The target in these notes is cytochrome c2 from Rhodobacterales, and the binder is a 67-residue minibinder.

Target sequence: MKSMSFTIAAMALFAAPAFAESHVSGDAAAGESVFNQCQACHVVTNDEGETLAGRAGRTGPNLYGIEGRTAGTVEDFRYSSSMVEAGEAGLAWNEEDFAAYTQDPTGFLREYLDDSGARGKMAFKLRSEDDAKNVYAYIVSLGGGTPMEEAEEGSGS

Starting binder sequence: QNLYEEIWDDEDAFMAVQKVLIRMFQIGNYEEREDEYRQELKENGLGDEYLDEIKEQYEEFRKEYYQ

Backbone model:
Amino acid sequence: MKSMSFTIAAMALFAAPAFAESHVSGDAAAGESVFNQCQACHVVTNDEGETLAGRAGRTGPNLYGIEGRTAGTVEDFRYSSSMVEAGEAGLAWNEEDFAAYTQDPTGFLREYLDDSGARGKMAFKLRSEDDAKNVYAYIVSLGGGTPMEEAEEGSGS
Amino acid sequence: QNLYEEIWDDEDAFMAVQKVLIRMFQIGNYEEREDEYRQELKENGLGDEYLDEIKEQYEEFRKEYYQ
């Protein structure tokens, strides 16, 4: 049961659109510099086809709209079977899971699925949780996710 | 033809492509370590056509980004 859905019937989310940002604790300006490490494989291209960050990323999925998105579901990228399985098991991206994933992609999937045979398809690892949170904040600031409305994003945090 | 589609199910080869591309972006060129990149791709069963594709992606980035 989504608490926000039923509570809204009584009150609507009037007081807390800023609280969507409570799932994003990083510094987006610092995250822009961290994104230089991501752009080898990723772009942030909005629904109109405008690329807001990156240029050459064809070996990782588009990151536009990542906040609240079910894992393994970008159409133009073939994920490992483990990532698809994680999304089917309920993984939707939030700051905490993104930070854990980007620091150890295969290890995150193995723990999430409780499956020592799970494997990711992202060779890059961020060494710092702060960097991961900062780049997440940057990507979210480019739009497309559901951090402020919370109505469509499961409880990805 | 999309060479990356030929290896989408070979996770080790796919990640080797990622590693080479990441290093080109980190170093800012491919010439300094081109033989190293060729060897890493070869160890994963990938020929020079993959190195050429990765170099083309990197060069397209450099042209668009720094123009």

Every structure and every outcome described here is computed; no experiment has yet checked any of them.

We begin with F61W, a mutation on the binder's helix 4. Binding by the F61W variant is predicted to resemble that of the current lead, which at this point is the starting design. F61 rests against the target's Q39 and R55. W61 keeps the contact with R55 but loses the one with Q39. One aromatic ring replaces another, so a likely reading is that the larger ring gains about as much as it gives up. The lead keeps F61.

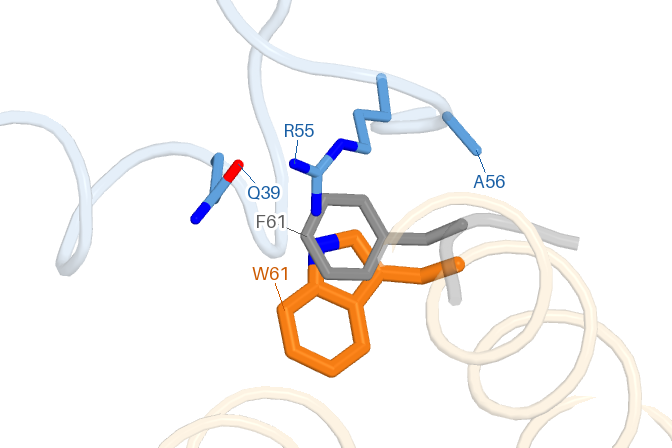
F61W on the binder, with the old side chain in gray, the new one in orange and the target's Q39, R55 and A56 in blue. Here and below, any dashes link polar atoms that lie close in one sampled model; the description keeps to bonds found in a majority of the models.

The next step joins two mutations, F14A on helix 2 and F61Y on helix 4. Should F14A/F61Y be made, recognition of the target is predicted to deteriorate. In the lead, F14 lies against the target's T59, F77 and K121, while F61 covers Q39 and R55. The model does not place the variant reliably, so its new contacts cannot be read. Alanine removes nearly all of the side chain at 14, which may well hurt, but the two mutations are not separated here. Neither is kept.

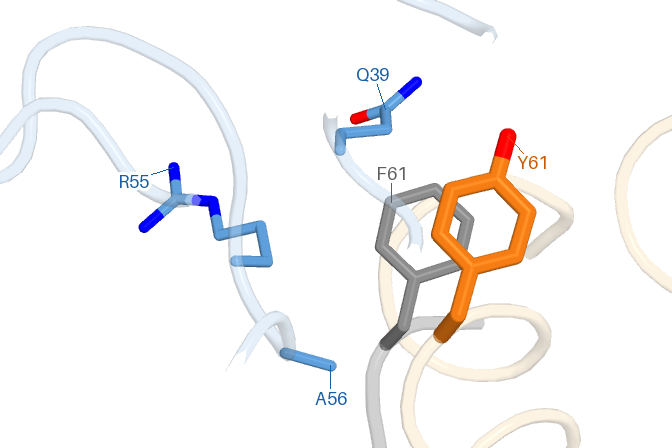
The F61Y mutation beside the target's Q39, R55 and A56.

Now take F25Y, further along helix 2. After F25Y, the predicted affinity for the target is about the same. F25 sits on the target's Q39 and A40, and Y25 touches the same two residues. The ring is preserved, and the added hydroxyl probably finds little to do that matters. The lead stays as it was, with F25.

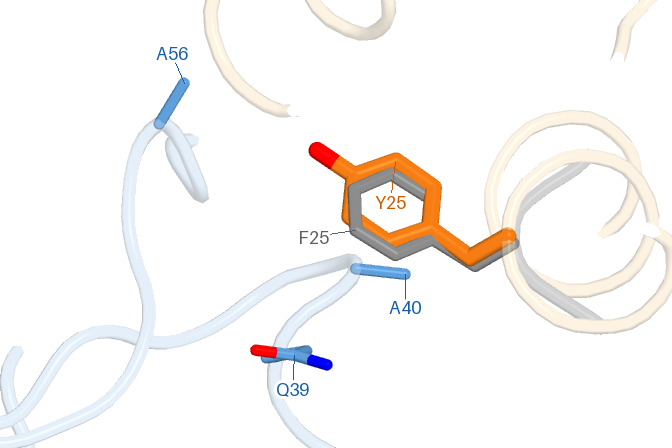
F25Y next to the target's Q39, A40 and A56.

The following step pairs R33K, in a binder loop, with E64S, near the end of helix 4. Binding by the R33K/E64S variant is expected to resemble that of the current lead. Position 33 has no lasting contact with the target before or after, and the swap keeps its positive charge. At 64, glutamate only grazes the target's R55, whereas serine forms a hydrogen bond to it. That small polar contact appears to add little overall. Neither mutation is carried forward.

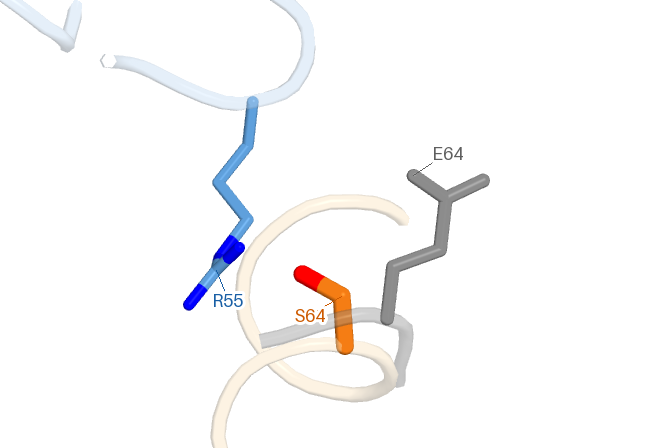
E64S beside the target's R55.

Helix 2 comes next, with M15F and L21Y together. Should M15F/L21Y be made, recognition of the target is predicted to deteriorate. M15 lies against K121 and A123 of the target, and L21 makes light contact with A40 and T59. The variant's pose is uncertain, so we cannot say what F15 or Y21 would touch. Both replacements are bulkier, rigid rings, and one or both may not fit the space available. The lead keeps M15 and L21.

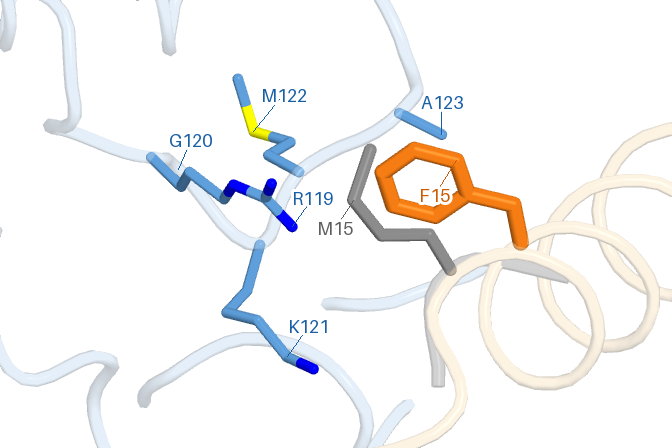
M15F near the target's R119, G120, K121, M122 and A123.

Still on helix 2, we try V17M with Q18Y. After V17M/Q18Y, the affinity for the target is predicted to be lower. V17 makes only slight contact with the target's T59. Q18 does far more: it lies on C41 and A123, and its side chain hydrogen-bonds to the backbone of T59, K121 and A123. The new pose is not trustworthy enough to show what replaces this. Losing the glutamine's neutral amide is a plausible cost, though V17M may contribute too. The lead is unchanged.

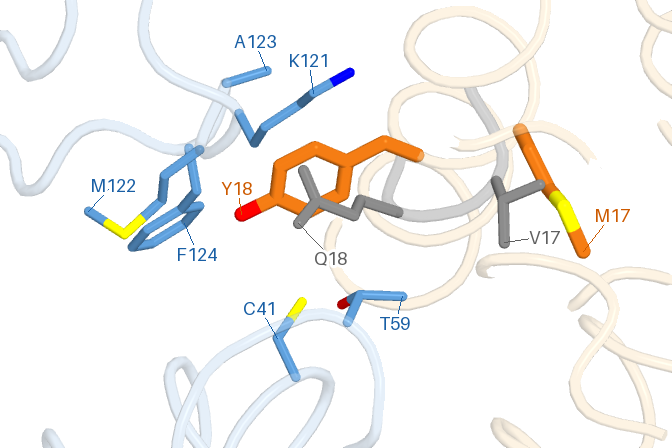
Q18Y and V17M near the target's C41, T59, K121, M122, A123 and F124.

Position 18 returns with a different partner, as Q18W and I22W. Binding by the Q18W/I22W variant is predicted to trail that of the current lead by a wide margin. Q18 holds the hydrogen bonds just described, and I22, one helical turn along, rests on the target's F124. The contacts of the two tryptophans are not reliably modelled. Tryptophan has no amide to stand in for glutamine's, and it is much larger, so both loss of polarity and crowding are possible. How the harm divides between 18 and 22 is unknown. Both mutations are dropped.

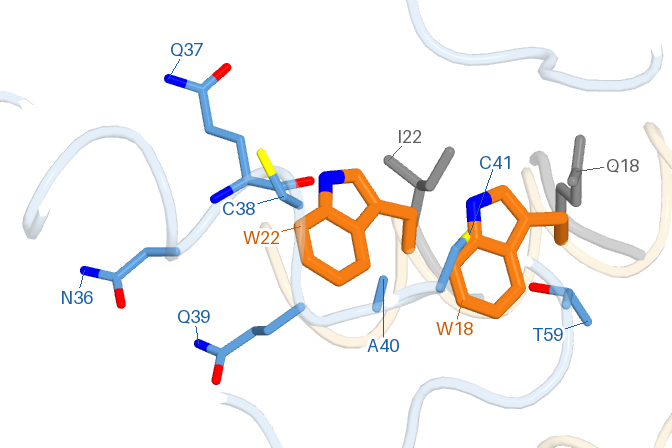
Q18W and I22W, with the variant laid onto the earlier design's pose, beside the target's N36, Q37, C38, Q39, A40, C41 and T59.

At the start of the chain, in a loop, we test N2D. Should N2D be made, recognition of the target is expected to continue essentially unaltered. N2 has no steady contact with the target, and D2 does no more than brush R58. Opposite charges attract, but a contact this slight probably contributes little. The lead keeps N2.

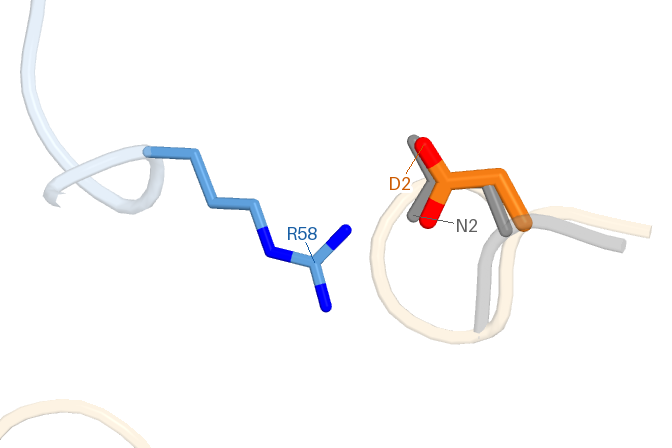
N2D beside the target's R58.

E11T, on helix 2, removes a negative charge. After E11T, the predicted affinity for the target is about the same. E11 forms a salt bridge with the target's R119 and also lies against K121. T11 still touches R119, but without the salt bridge. The neighboring D12 has its own salt bridge with R119 in the lead, which may soften the loss. The glutamate stays in the lead.

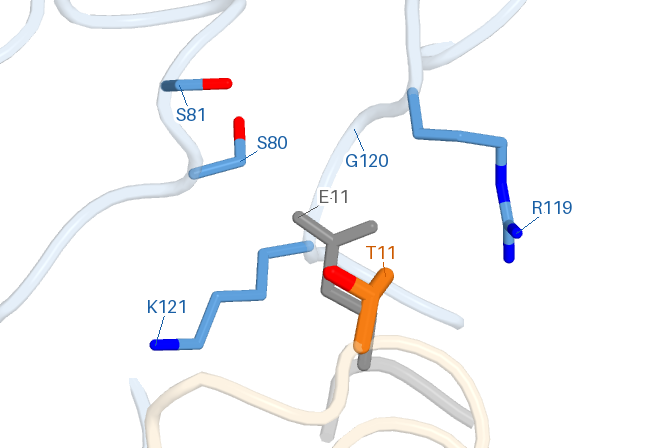
E11T near the target's S80, S81, R119, G120 and K121.

Here E64S is made alone, without the loop mutation that came with it earlier. Binding by the E64S variant is predicted to resemble that of the current lead. Glutamate's faint contact with the target's R55 gives way to a hydrogen bond from S64, along with some direct contact. The result agrees with the earlier pair: a small polar group here is tolerated but probably too slight to help much. E64 remains.

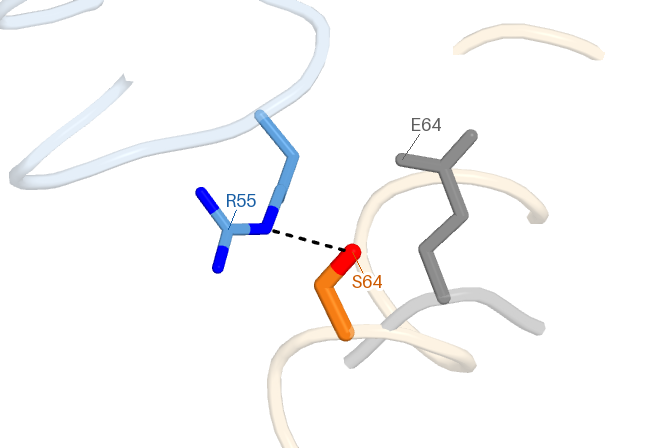
E64S, made alone, beside the target's R55.

The same position now takes a positive charge, E64R. Should E64R be made, recognition of the target is predicted to continue much as before. R64 lies against the target's R55, so two like charges sit close together. Elsewhere, E11 loses its salt bridge with R119, and F25 loses its contact with Q39. One would expect these changes to cost something; perhaps the longer side chain's added contact offsets them. The lead keeps E64.

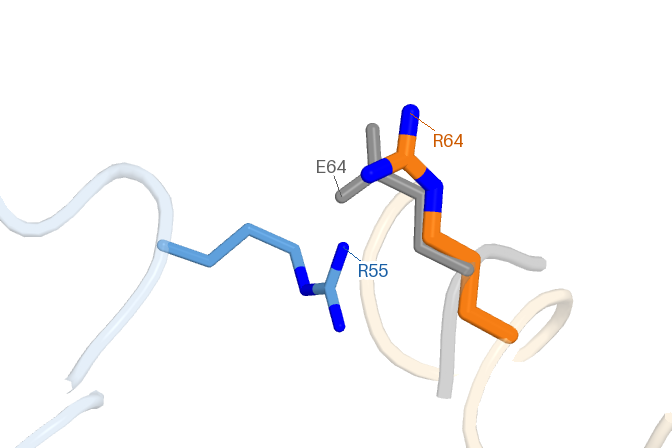
E64R beside the target's R55, with the old binder laid onto the new pose.

Q18K changes position 18 by itself. After Q18K, the affinity for the target is predicted to be lower. The glutamine's contacts with C41 and A123, and its hydrogen bonds to the backbone of T59, K121 and A123, have no dependable counterpart in the new model. Lysine, like tyrosine and tryptophan before it, lacks the neutral amide, and that is a reasonable explanation for all three results. Because nothing else changes here, this step ties the loss to position 18 itself. Q18 stays.

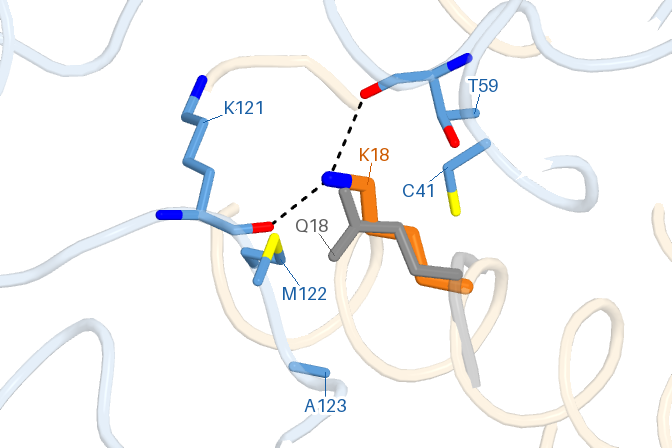
Q18K near the target's C41, T59, K121, M122 and A123.

Two helix 4 mutations arrive together, Q57D and E64W. Binding by the Q57D/E64W variant is predicted to surpass that of the current lead. Q57 only skims the target's A56 and R58, while D57 forms a salt bridge with R58. E64 hardly meets R55, while W64 covers G54 and R55. In addition, N2 gains a hydrogen bond to R58, E53 a contact with R58, and E60 a salt bridge with R55. An acid facing an arginine and a broad ring over a thinly covered patch both make sense, but the gain belongs to the pair. Both mutations are carried forward.

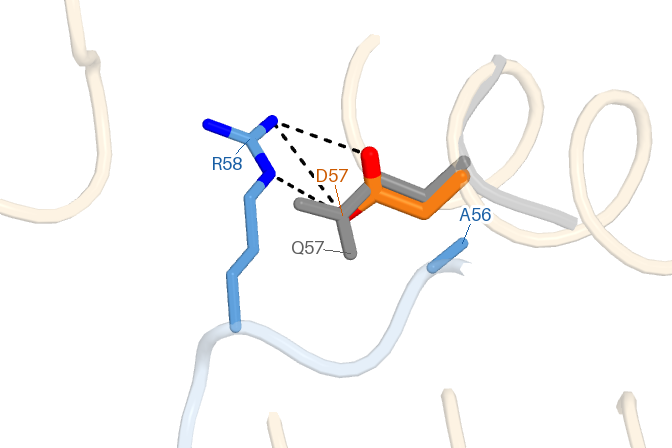
Q57D beside the target's A56 and R58.

F61W is now tried again, in the new lead. Should F61W be made, recognition of the target is predicted to improve. In this background F61 touches only the target's Q39. W61 keeps that contact and adds a hydrogen bond to Q39, which phenylalanine's side chain cannot make. The same mutation was neutral in the starting design, where it lost Q39, so its value seems to depend on its surroundings. W61 joins D57 and W64 in the lead.

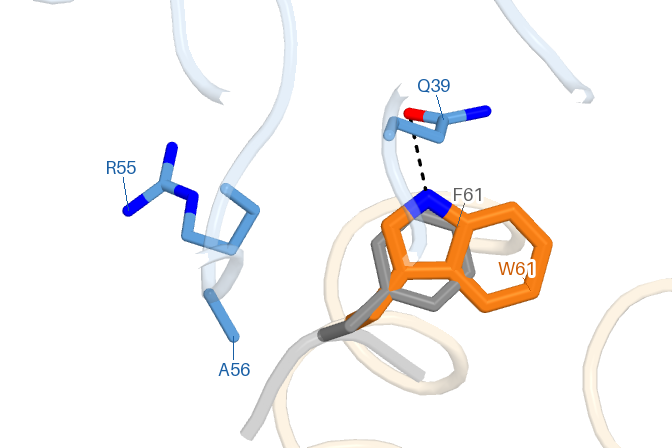
F61W in the updated lead, beside the target's Q39, R55 and A56.

Next come N2V, in the first loop, and Y4A, on helix 1. After N2V/Y4A, the affinity for the target is predicted to be lower. N2 hydrogen-bonds to the target's R58, and Y4 lies across R58 and T59. Neither V2 nor A4 keeps a steady contact. E60 also loses touch with A56, and W64 with G54. Valine cannot replace the polar contact, and alanine is too small to replace the ring, but this step cannot say which loss matters more. The lead keeps N2 and Y4.

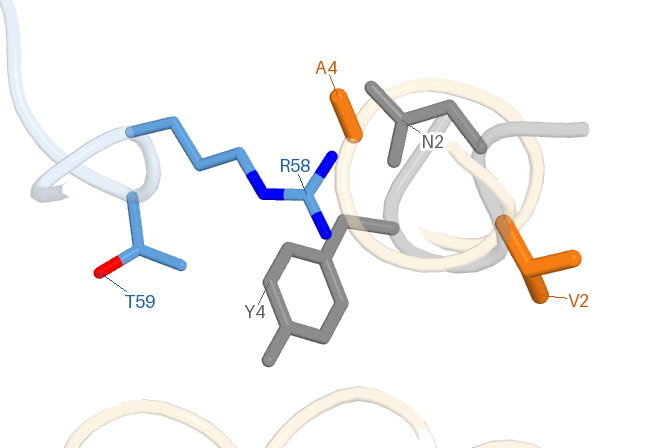
Y4A and N2V near the target's R58 and T59.

V17T and L21E return us to helix 2. Binding by the V17T/L21E variant is predicted to trail that of the current lead by a wide margin. T17, like V17, touches T59 only lightly. L21 rests on T59, while E21 gains a salt bridge with R55, a hydrogen bond to T59 and contact with A40. Meanwhile N2 loses its hydrogen bond to R58, F25 its contact with Q39, and E60 its contact with A56. The new polar contacts alone would suggest a gain, so the contacts do not fully explain so large a drop. A charge in place of a greasy leucine may be part of it. Neither mutation is kept.

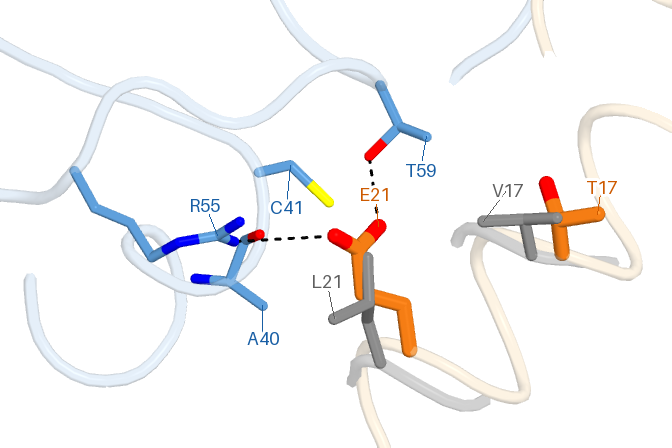
L21E and V17T near the target's A40, C41, R55 and T59.

W8E, in the loop between helices 1 and 2, trades a large ring for an acid. Should W8E be made, recognition of the target is predicted to improve. Both residues touch the target's R78, and both hydrogen-bond to K121 through the binder's own backbone, so that bond survives the swap. M15 also gains contact with M122. A negative charge near R78 and K121, both positive, is a plausible source of the gain, although no salt bridge is seen from E8. E8 enters the lead.

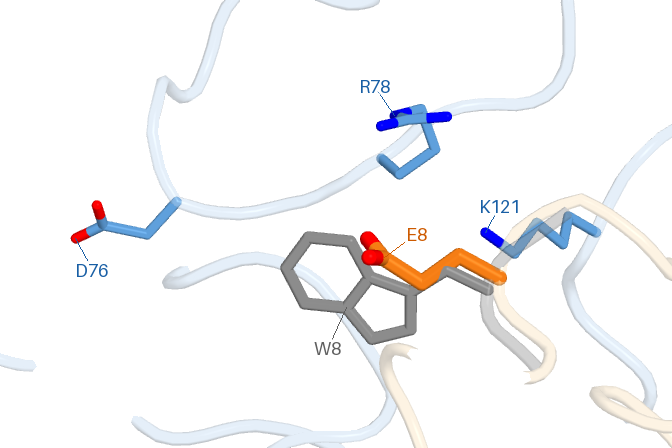
W8E beside the target's D76, R78 and K121.

N2Q lengthens the side chain at position 2 while keeping its amide. After N2Q, the affinity for the target is predicted to be about the same. N2's hydrogen bond to R58 disappears, and Q2 has no steady contact of its own. In exchange, L21 reaches A40, I22 reaches C41, and D57 gains more contact with R58. These small gains may balance the loss. The lead keeps N2.

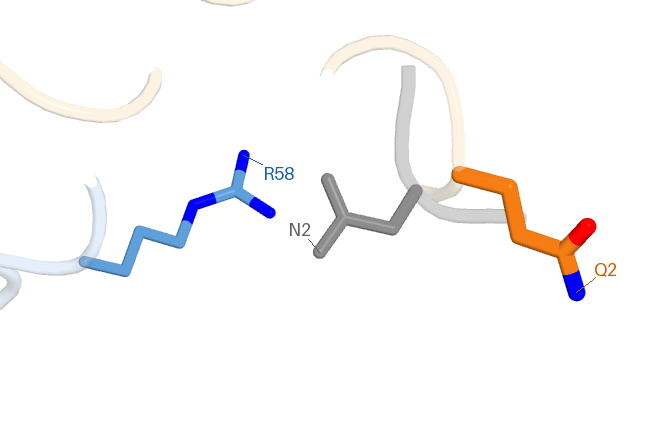
N2Q beside the target's R58.

The overall best is therefore the starting design with W8E, Q57D, F61W and E64W, and it is predicted to bind far better than the start.

Final binder sequence: QNLYEEIEDDEDAFMAVQKVLIRMFQIGNYEEREDEYRQELKENGLGDEYLDEIKEDYEEWRKWYYQ

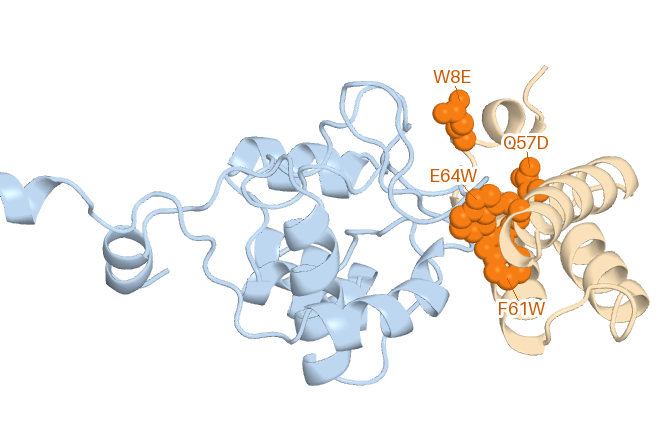
The whole final complex, with the target in pale blue, the binder in pale orange and the side chains that differ from the start as orange spheres.

What, then, does this target want from a binder? Its site is rich in positive charge, and the predictions favor acids facing it. In the final model D9 pairs with R78, D12 and E11 with R119, E53 and D57 with R58, and E60 with R55. Not every acid is essential: E11T costs little, and D9, D12, E53 and E60 are never varied. At position 8 an acid is favored over tryptophan.

Helix 2 needs a closer fit. Position 18 is the clearest case: keep the glutamine, whose side chain reaches the target's backbone, since lysine alone is predicted to weaken binding and the pairs containing tyrosine or tryptophan also do worse. Around it, F14, M15, L21 and I22 supply greasy contact. Cutting F14 to alanine, putting rings at 15, 21 or 22, or placing a charge at 21 all look risky, though each was tried only in company. Position 25 accepts either phenylalanine or tyrosine.

On helix 4, broad aromatic side chains suit positions 61 and 64, over Q39 and the G54–R55 stretch. The benefit at 61 appears only in the improved background, and that at 64 is not separated from Q57D. Serine or arginine at 64 changes little. Near R58, keeping Y4 is the cautious choice, while position 2 tolerates aspartate in the starting design and glutamine in the final one. The broader lesson is to match charge where the target is charged, preserve side chains that already satisfy its backbone, and retest a neutral mutation once its neighbors have changed.